The site on this ABC transporter from Telmatospirillum posed a mixed chemical problem. Aromatic and aliphatic side chains lay close to arginines, a lysine and several carboxylates, so a binder had to cover nonpolar surface without stranding charged groups away from water. The starting design was a helical minibinder of 79 residues. All structures and binding effects described here were inferred by computation, and none was observed experimentally.

Target sequence (possibly one domain of the protein): MISRSMFLRSVFAFLVALTLGTADGHAQTDENARKFIGALAQRAISTVADHQLTQIDRDEQFRKLFVSSFDIPEIGRFVLARYWRVATPDQQQEFLSLFEDITVLTWAKRFQDYNGESLETLSATKDGDRNWSVDSHILRNQGPPIPVQWRLKEGDNGSFRIVDIIVEGVSMAITYRSDYASAMQTNGGKIDGLLSIMRTKLDQLKAAG

Starting binder sequence: QIESPFFFDYAPYLIFLLIAGGDGGGDDLFAIAARILSALEREVEAEEDDDDDDDDEREEREQRKRLIRVLKRLRRRLS

Co-folded model of the target and the binder:
Amino acid sequence: MISRSMFLRSVFAFLVALTLGTADGHAQTDENARKFIGALAQRAISTVADHQLTQIDRDEQFRKLFVSSFDIPEIGRFVLARYWRVATPDQQQEFLSLFEDITVLTWAKRFQDYNGESLETLSATKDGDRNWSVDSHILRNQGPPIPVQWRLKEGDNGSFRIVDIIVEGVSMAITYRSDYASAMQTNGGKIDGLLSIMRTKLDQLKAAG
Amino acid sequence: QIESPFFFDYAPYLIFLLIAGGDGGGDDLFAIAARILSALEREVEAEEDDDDDDDDEREEREQRKRLIRVLKRLRRRLS
Repeated sequence: MISRSMFLRSVFAFLVALTLGTADGHAQTDENARKFIGALAQRAISTVADHQLTQIDRDEQFRKLFVSSFDIPEIGRFVLARYWRVATPDQQQEFLSLFEDITVLTWAKRFQDYNGESLETLSATKDGDRNWSVDSHILRNQGPPIPVQWRLKEGDNGSFRIVDIIVEGVSMAITYRSDYASAMQTNGGKIDGLLSIMRTKLDQLKAAG
Repeated sequence: QIESPFFFDYAPYLIFLLIAGGDGGGDDLFAIAARILSALEREVEAEEDDDDDDDDEREEREQRKRLIRVLKRLRRRLS
């Protein structure tokens, strides 16, 4: 019996090949942006579905994938926003380390709820000098497709990193920034208070795992 | 949890909630969305517009209002 995960790997690979074949009017960088998102989706699902791995091994593989695909330092600086400039270098370093660890563990746990959805990449649009948006649909067994837009930054060597995900017009990065601003205000604008809460959260995430 | 002073624990969960919305995931998704919606509405009601707010603060308020509208739509579809 073929598992849902093995079936989905085949579907994703087929869909990626189809979109590449239909993009003959686009620049080569258009195709590369779409390929990046398609390959990421395939790898994320493969990581979750690999029941040969222990949970610790799946978490580590997911971390490597997440860190290589998302520009976590850029997202973290965006998230801390106006408070970044008042943080000391040591506070900035600890914030980024905690932000990475918390984000990776939280996303890994939520991605375990994945249940057969597939990703269909549609178009890529250049949105500034080194900024790209990739439109996609999440396809479900029931219900209409869900539009998801990926915001990418292109590096000097042509690599891509994700800096935002937008679902139903709601930005992930701005949502994080709003949450962190609320936490800062609850702690009287003190970065050490935020870092203390983040350390506790990370300990809780590790204990649950 | 939702009662934590931090919602950022739920940011990726909110994305997966939006993806799952309306497909008959039923009572668990509805209960989670309702808790998130209640907390966001309390935050928005406690906020005051401030003439000194910068562009980031305004953008964050607009995103919270957008998220509230999306979650209310999801709640109607699940109820």

## Step 1: A11F, G22D, I32E

Together, A11F, G22D and I32E were expected to enhance affinity greatly. In the binder's first helix, Ala11 had rested against target Tyr176, whereas Phe11 reached target Trp107, Ile165, Val167, Val170, Ser171 and Met172. Neither Asp22, in a binder loop, nor Glu32, in the second helix, held a lasting contact in this model. Filling a largely nonpolar hollow with a ring was the likeliest explanation, although A11F was not tested alone. All three replacements entered the parent sequence, the design on which the next step was built.

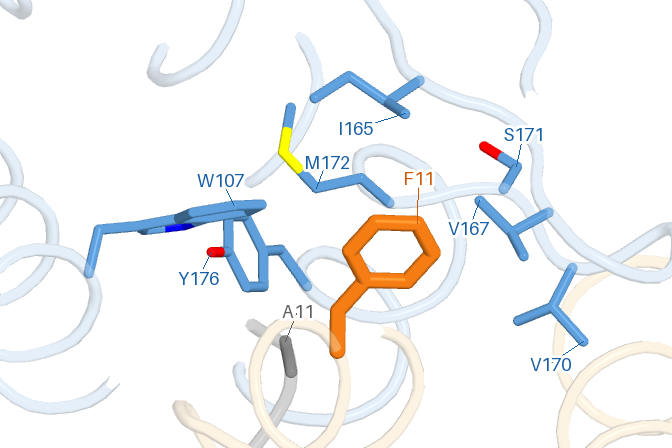
A11F, with the old side chain in gray, the new one in orange, and target residues including Trp107, Val167, Met172 and Tyr176 in blue. Here and below, any dashes link polar atoms that lie close in one sampled model; only those that persist from model to model count as bonds in the text.

## Step 2: I15V

I15V left computed binding essentially unchanged. Ile15, in the binder's first helix, had leaned on target Trp107 and Val167, and the shorter valine only grazed these and Ile138. The extra carbon of isoleucine apparently contributed little. The parent sequence kept Ile15.

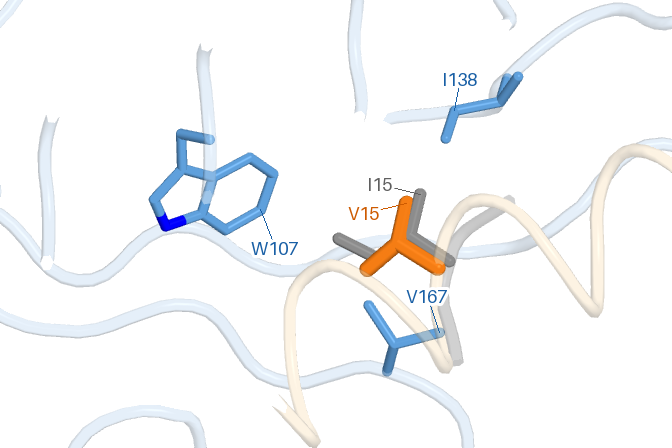
I15V beside target Trp107, Ile138 and Val167.

## Step 3: F7Q

F7Q gave a better predicted binder. Phe7, in the loop before the binder's first helix, had merely brushed target Asp179, while Gln7 formed a backbone hydrogen bond with target Lys201. The neighbouring binder Phe8 also gained contact with target Ile197. Exchanging an underused ring for a polar side chain may have let the loop settle more favorably. Gln7 was carried forward.

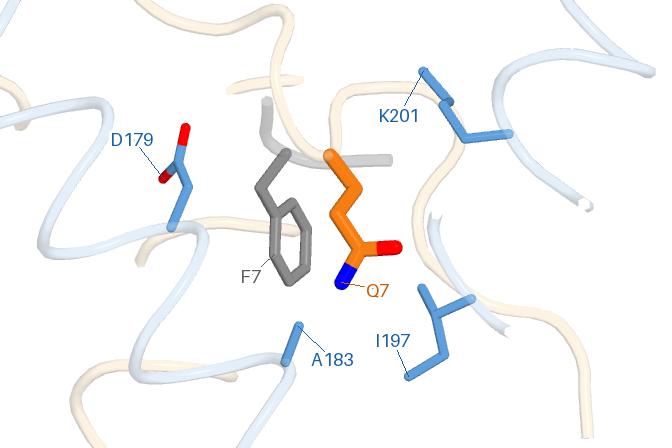
F7Q with target Asp179, Ala183, Ile197 and Lys201.

## Step 4: E57I, E60H, R73E

With E57I, E60H and R73E, computed binding went down sharply. All lay in the binder's third helix, where Glu57 had paired with target Arg82, Glu60 with target Arg82 and Arg177, and Arg73 with target Glu168. Ile57 and Glu73 found no stable partner, and His60 lay against target Ser182 instead. Lost charge pairing probably explained the decline, but the cost could not be divided among the replacements. None was kept.

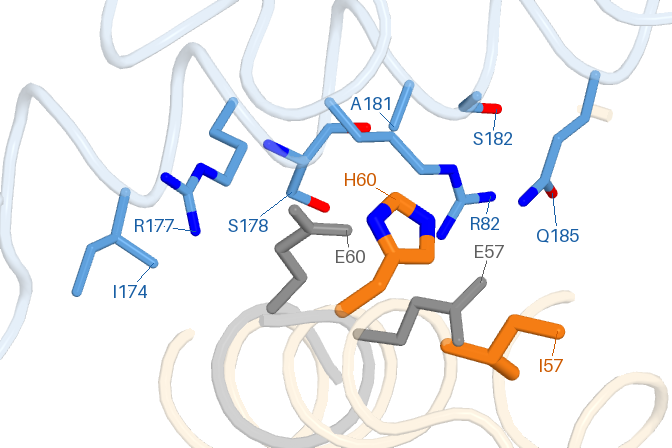
E60H and E57I near target Arg82, Arg177, Ser178 and Ser182.

## Step 5: F8Y, F16L, D56P

The variant carrying F8Y, F16L and D56P was expected to be a much weaker binder and was discarded. The binder's loop residue Phe8 had nestled among target Ile102, Asp179, Tyr180, Ala183, Ile197, Met198 and Lys201. Tyr8 retained only Tyr180, perhaps because its hydroxyl fitted poorly in a mostly nonpolar pocket.

In the first helix, Leu16 met target Arg110 and Tyr114 where Phe16 had met Asp113. In the third, Pro56 gave up the salt bridge from Asp56 to target Arg177. Any of these changes could have contributed.

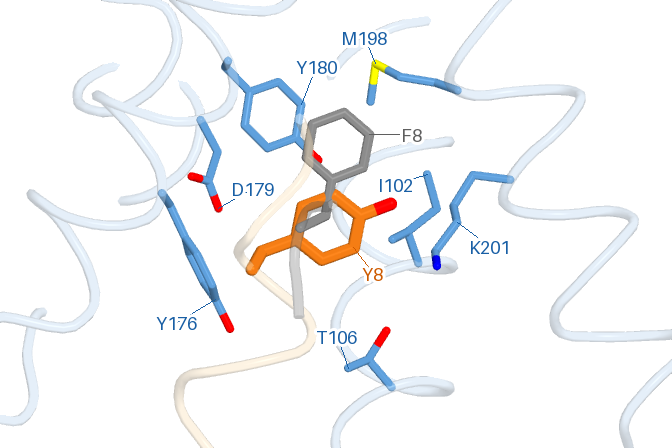
F8Y among target Ile102, Tyr180, Met198 and Lys201.

## Step 6: R66D

On its own, R66D was predicted to be very harmful. Arg66, in the binder's third helix, had lain along target Gly169 and Val170 and hydrogen-bonded to the Gly169 backbone. Aspartate scarcely reached either residue. It was shorter, could not donate that bond and brought negative charge toward target Glu168, all plausible reasons for the loss. Arg66 stayed.

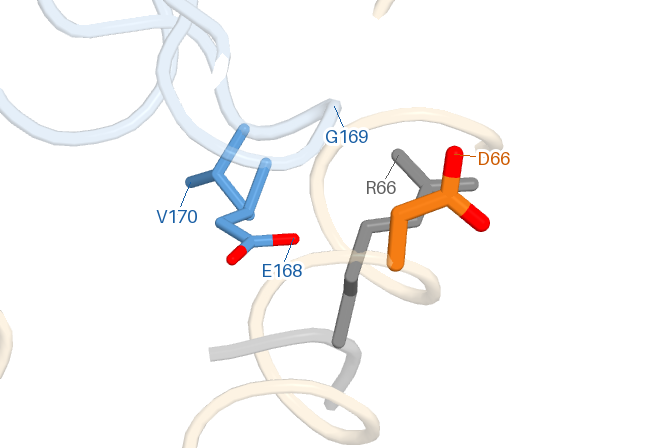
R66D beside target Glu168, Gly169 and Val170.

## Step 7: E43L

E43L was expected to reduce affinity and was not adopted. Glu43, in the binder's second helix, had sat near the similarly charged target Asp179, while Leu43 made only glancing contact with target Ser182. Removing a repulsion would ordinarily help, so the local contacts did not explain the result. Changes elsewhere, including the lost salt bridge between binder Glu60 and target Arg82, may have mattered.

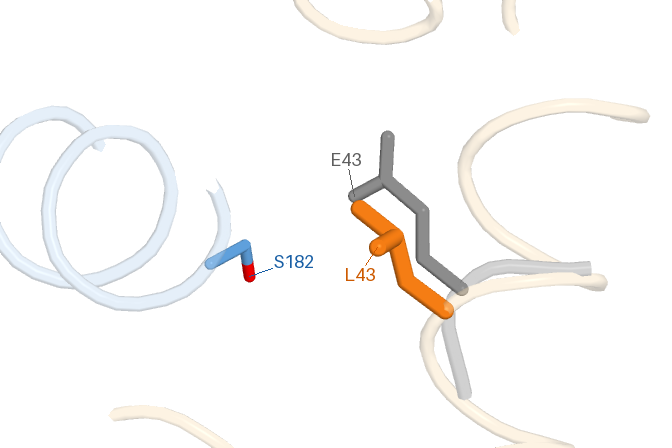
E43L next to target Ser182.

## Step 8: E60Y, Q63F, R73Y

Introducing E60Y, Q63F and R73Y into the third helix produced a far poorer predicted binder. Tyr60 still touched target Arg177 but lacked the salt bridges of glutamate. Phe63 stayed against target Ile174 without the hydrogen bond from Gln63 to the target Ser171 backbone, and Tyr73 lost the pairing with target Glu168. As a group, the rings seemed unable to compensate for the polar interactions they displaced. The parent sequence was retained.

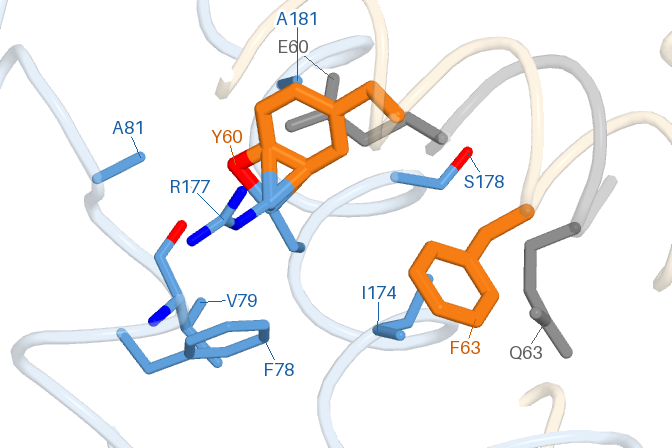
E60Y and Q63F with target Ala81, Ile174, Arg177 and Ser178.

## Step 9: F11M, P12E, D22W

Computed binding went down after F11M, P12E and D22W. In the binder's first helix, Met11 kept much of the footprint of Phe11 but lost target Trp107 and Ile165. Glu12 preserved the contacts of proline and added hydrogen bonds to target Trp107 and Tyr176. Binder Asp22 had by now formed a salt bridge with target Arg140, whereas Trp22 made no lasting contact. The new bonds perhaps failed to repay these losses and the cost of partly burying a carboxylate. The set was dropped.

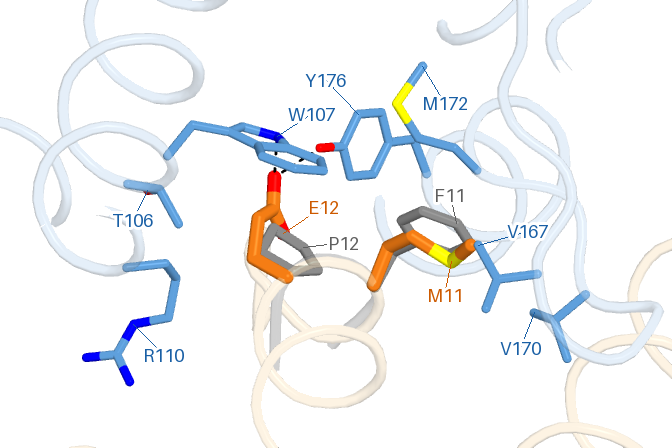
F11M and P12E against target Trp107, Arg110, Val167, Met172 and Tyr176.

## Step 10: Q63I, R66K

The pair Q63I and R66K was expected to reduce affinity substantially. In the binder's third helix, Ile63 still touched target Val170 and Ile174 but lost the hydrogen bond to the target Ser171 backbone. Lys66 reproduced the contacts of arginine, including its bond to target Gly169. This pointed toward position 63, although a cost from lysine could not be excluded. Neither replacement was carried forward.

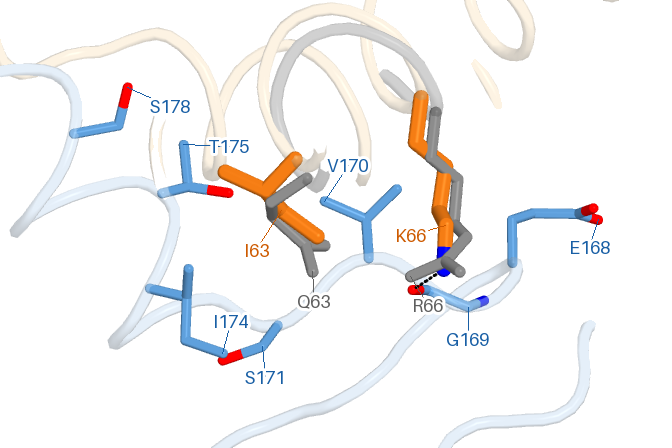
Q63I and R66K alongside target Gly169, Val170, Ser171 and Ile174.

## Step 11: Y10R, Q63N

The pair Y10R and Q63N was predicted to be helpful. In the binder's first helix, Tyr10 had simply rested on target Asp179, and Arg10 added a salt bridge to it. Asn63 gave up contact with target Val170, kept the hydrogen bond to the Ser171 backbone and gained another to target Thr175. Either improved polar match could have accounted for the gain. Both replacements joined the parent sequence.

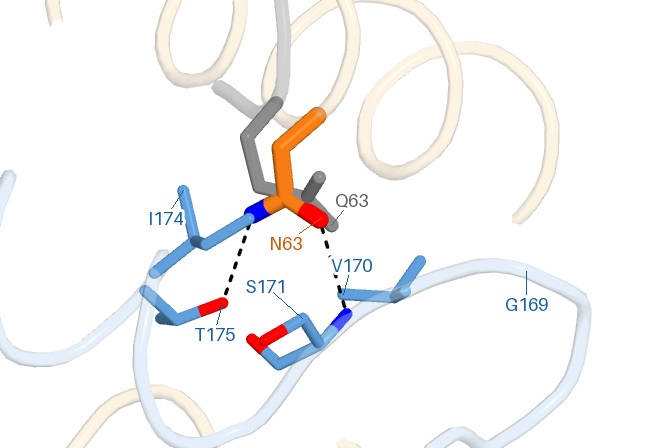
Q63N with target Val170, Ser171, Ile174 and Thr175.

## Step 12: I19V, D23R

I19V with D23R made no appreciable difference to computed binding. Val19, in the binder's first helix, remained against target Glu117 but lacked the backbone hydrogen bond that Ile19 had made with target Arg140. In the following loop, Asp23 had only skimmed target Gln142, while Arg23 met target Asn115 and paired with Glu117. The effects may have cancelled, or both may have been small. The parent sequence stood.

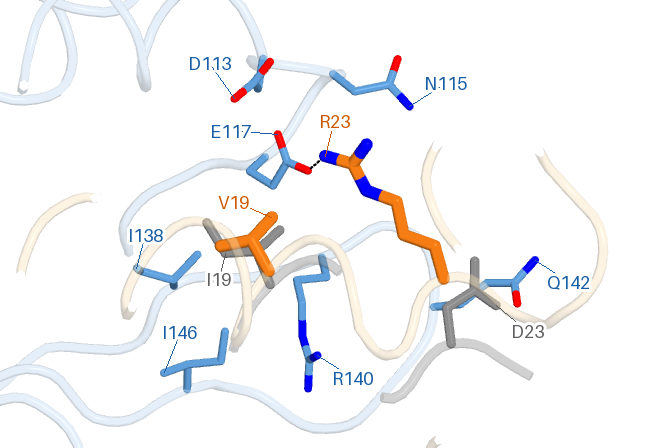
I19V and D23R near target Asn115, Glu117, Arg140 and Gln142.

## Step 13: D9A, A20N, L67F

The combination of D9A, A20N and L67F was predicted to be harmless but no better, and was not kept. Ala9 touched target Thr106 just as the binder's loop aspartate had, suggesting that this charge was dispensable. Position 20, in the first helix, had no consistent partner before or after. In the third helix, Phe67 kept the contact of leucine with target Val170 and extended to Thr175, with no evident benefit.

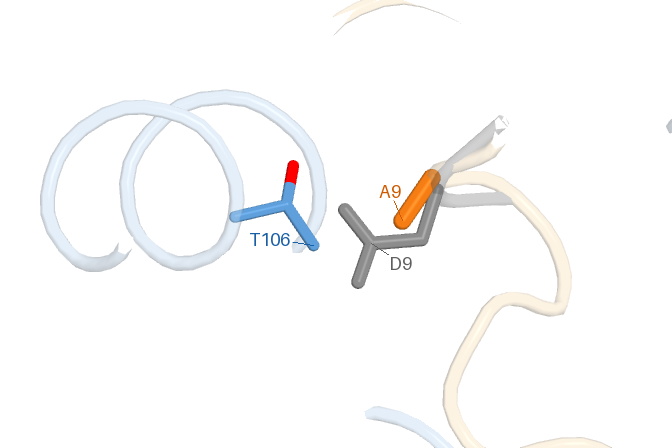
D9A beside target Thr106.

## Step 14: I19E, L67M

I19E and L67M yielded a poorer predicted binder. Binder Ile19 had lain against target Glu117 and made a backbone hydrogen bond with Arg140. Glu19 lost both interactions and placed its carboxylate near that of Glu117. Binder Met67 kept target Val170 and added Thr175, much as phenylalanine had, so repulsion at position 19 seemed the likelier cause. Both replacements were set aside.

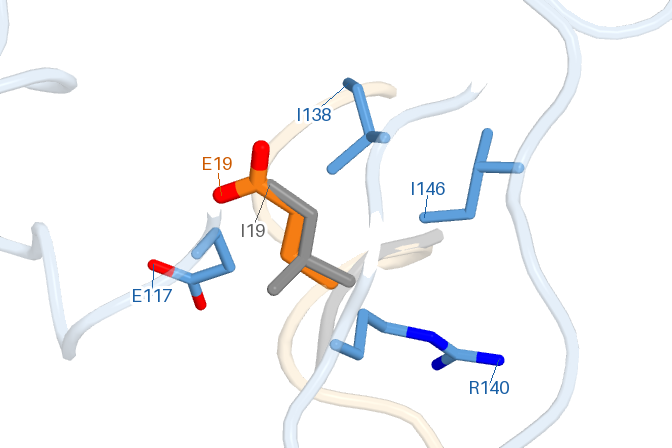
I19E among target Glu117, Ile138, Arg140 and Ile146.

## Step 15: E59R

With E59R alone, the design was expected to be a weaker binder. Glu59, in the binder's third helix, had contacted target Ile174 and formed a salt bridge with Arg177. Arg59 hardly reached Ile174 and could not pair with another arginine. The result suggested that this face of the helix benefited from negative charge, and Glu59 was retained.

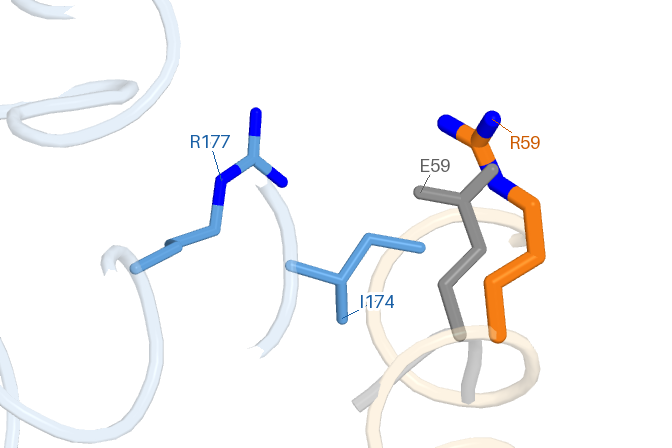
E59R with target Ile174 and Arg177.

## Step 16: P5E, L67F, S79Q

Computed binding stayed about level with P5E, L67F and S79Q. In the binder's opening loop, Pro5 had lightly touched target Lys201, and Glu5 made a backbone hydrogen bond to it. That bond had also appeared with proline in other variants, so it did not require glutamate. Binder Phe67 again spanned target Val170 and Thr175, while the terminal position 79 remained unengaged. The parent sequence was unchanged.

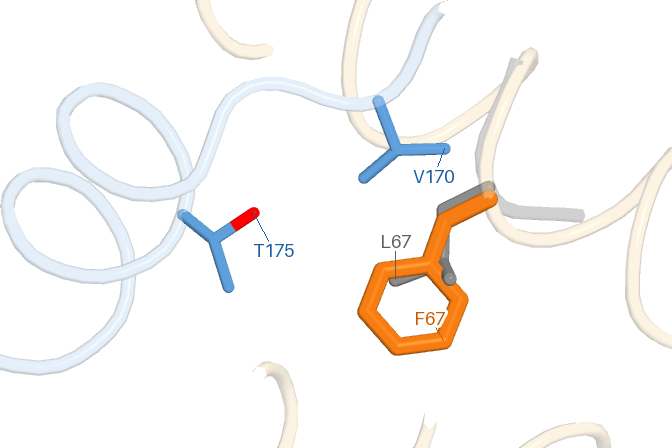
L67F next to target Val170 and Thr175.

## Step 17: L67F

Tested alone, L67F was predicted to be neutral. Binder Phe67 rested on target Val170 as leucine had, this time without the Thr175 contact. In agreement with steps 13 and 16, leucine appeared large enough to cover this patch, and it was kept.

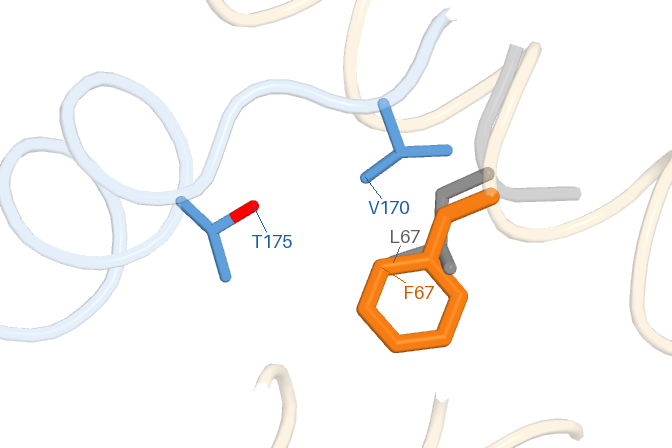
L67F shown with target Val170 and Thr175.

## The resulting design and the target's preferences

The best design overall was the one from step 11. It carried F7Q, Y10R, A11F, G22D, I32E and Q63N, and was expected to be a much stronger binder than the starting design, with a confidently modelled interface.

Final binder sequence: QIESPFQFDRFPYLIFLLIAGDDGGGDDLFAEAARILSALEREVEAEEDDDDDDDDEREERENRKRLIRVLKRLRRRLS

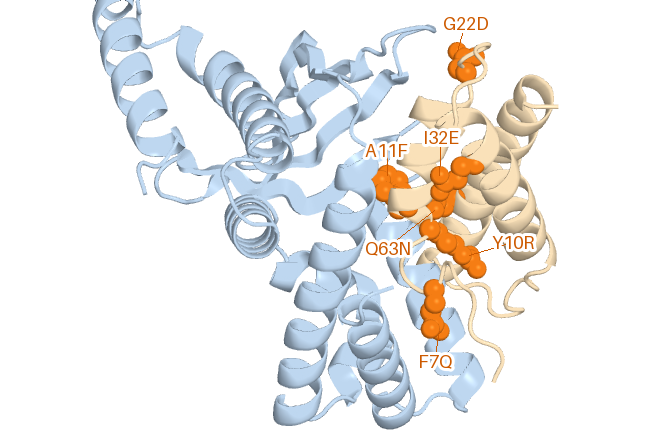
The whole final complex, with the target in pale blue, the binder in pale orange and side chains that differ from the start as orange spheres.

The predictions favored phenylalanine at binder positions 8 and 11, the former in the target pocket around Ile102, Tyr180 and Met198, the latter between Trp107 and the stretch from Ile165 to Met172. Nearby, they favored glutamine over phenylalanine at binder position 7, and arginine at 10 facing target Asp179.

Along the binder's third helix, they favored acidic residues at 56, 57, 59 and 60 opposite target Arg177 and Arg82, an amide at 63 for the target Ser171 backbone, and arginines at 66 and 73 for target Gly169 and Glu168. Of all these preferences, only those at 7, 59 and 66 rested on single replacements, and the others were inferred from combinations. Binder positions 9, 15 and 67 tolerated the tested changes to alanine, valine and phenylalanine, respectively.

The predictions argued against reversing the charge at binder position 59 or 66 and against leucine at 43. Less directly, they disfavored tyrosine at 8, an acid at 19 beside target Glu117, and nonpolar or aromatic side chains in place of the third helix's salt bridges and hydrogen bonds.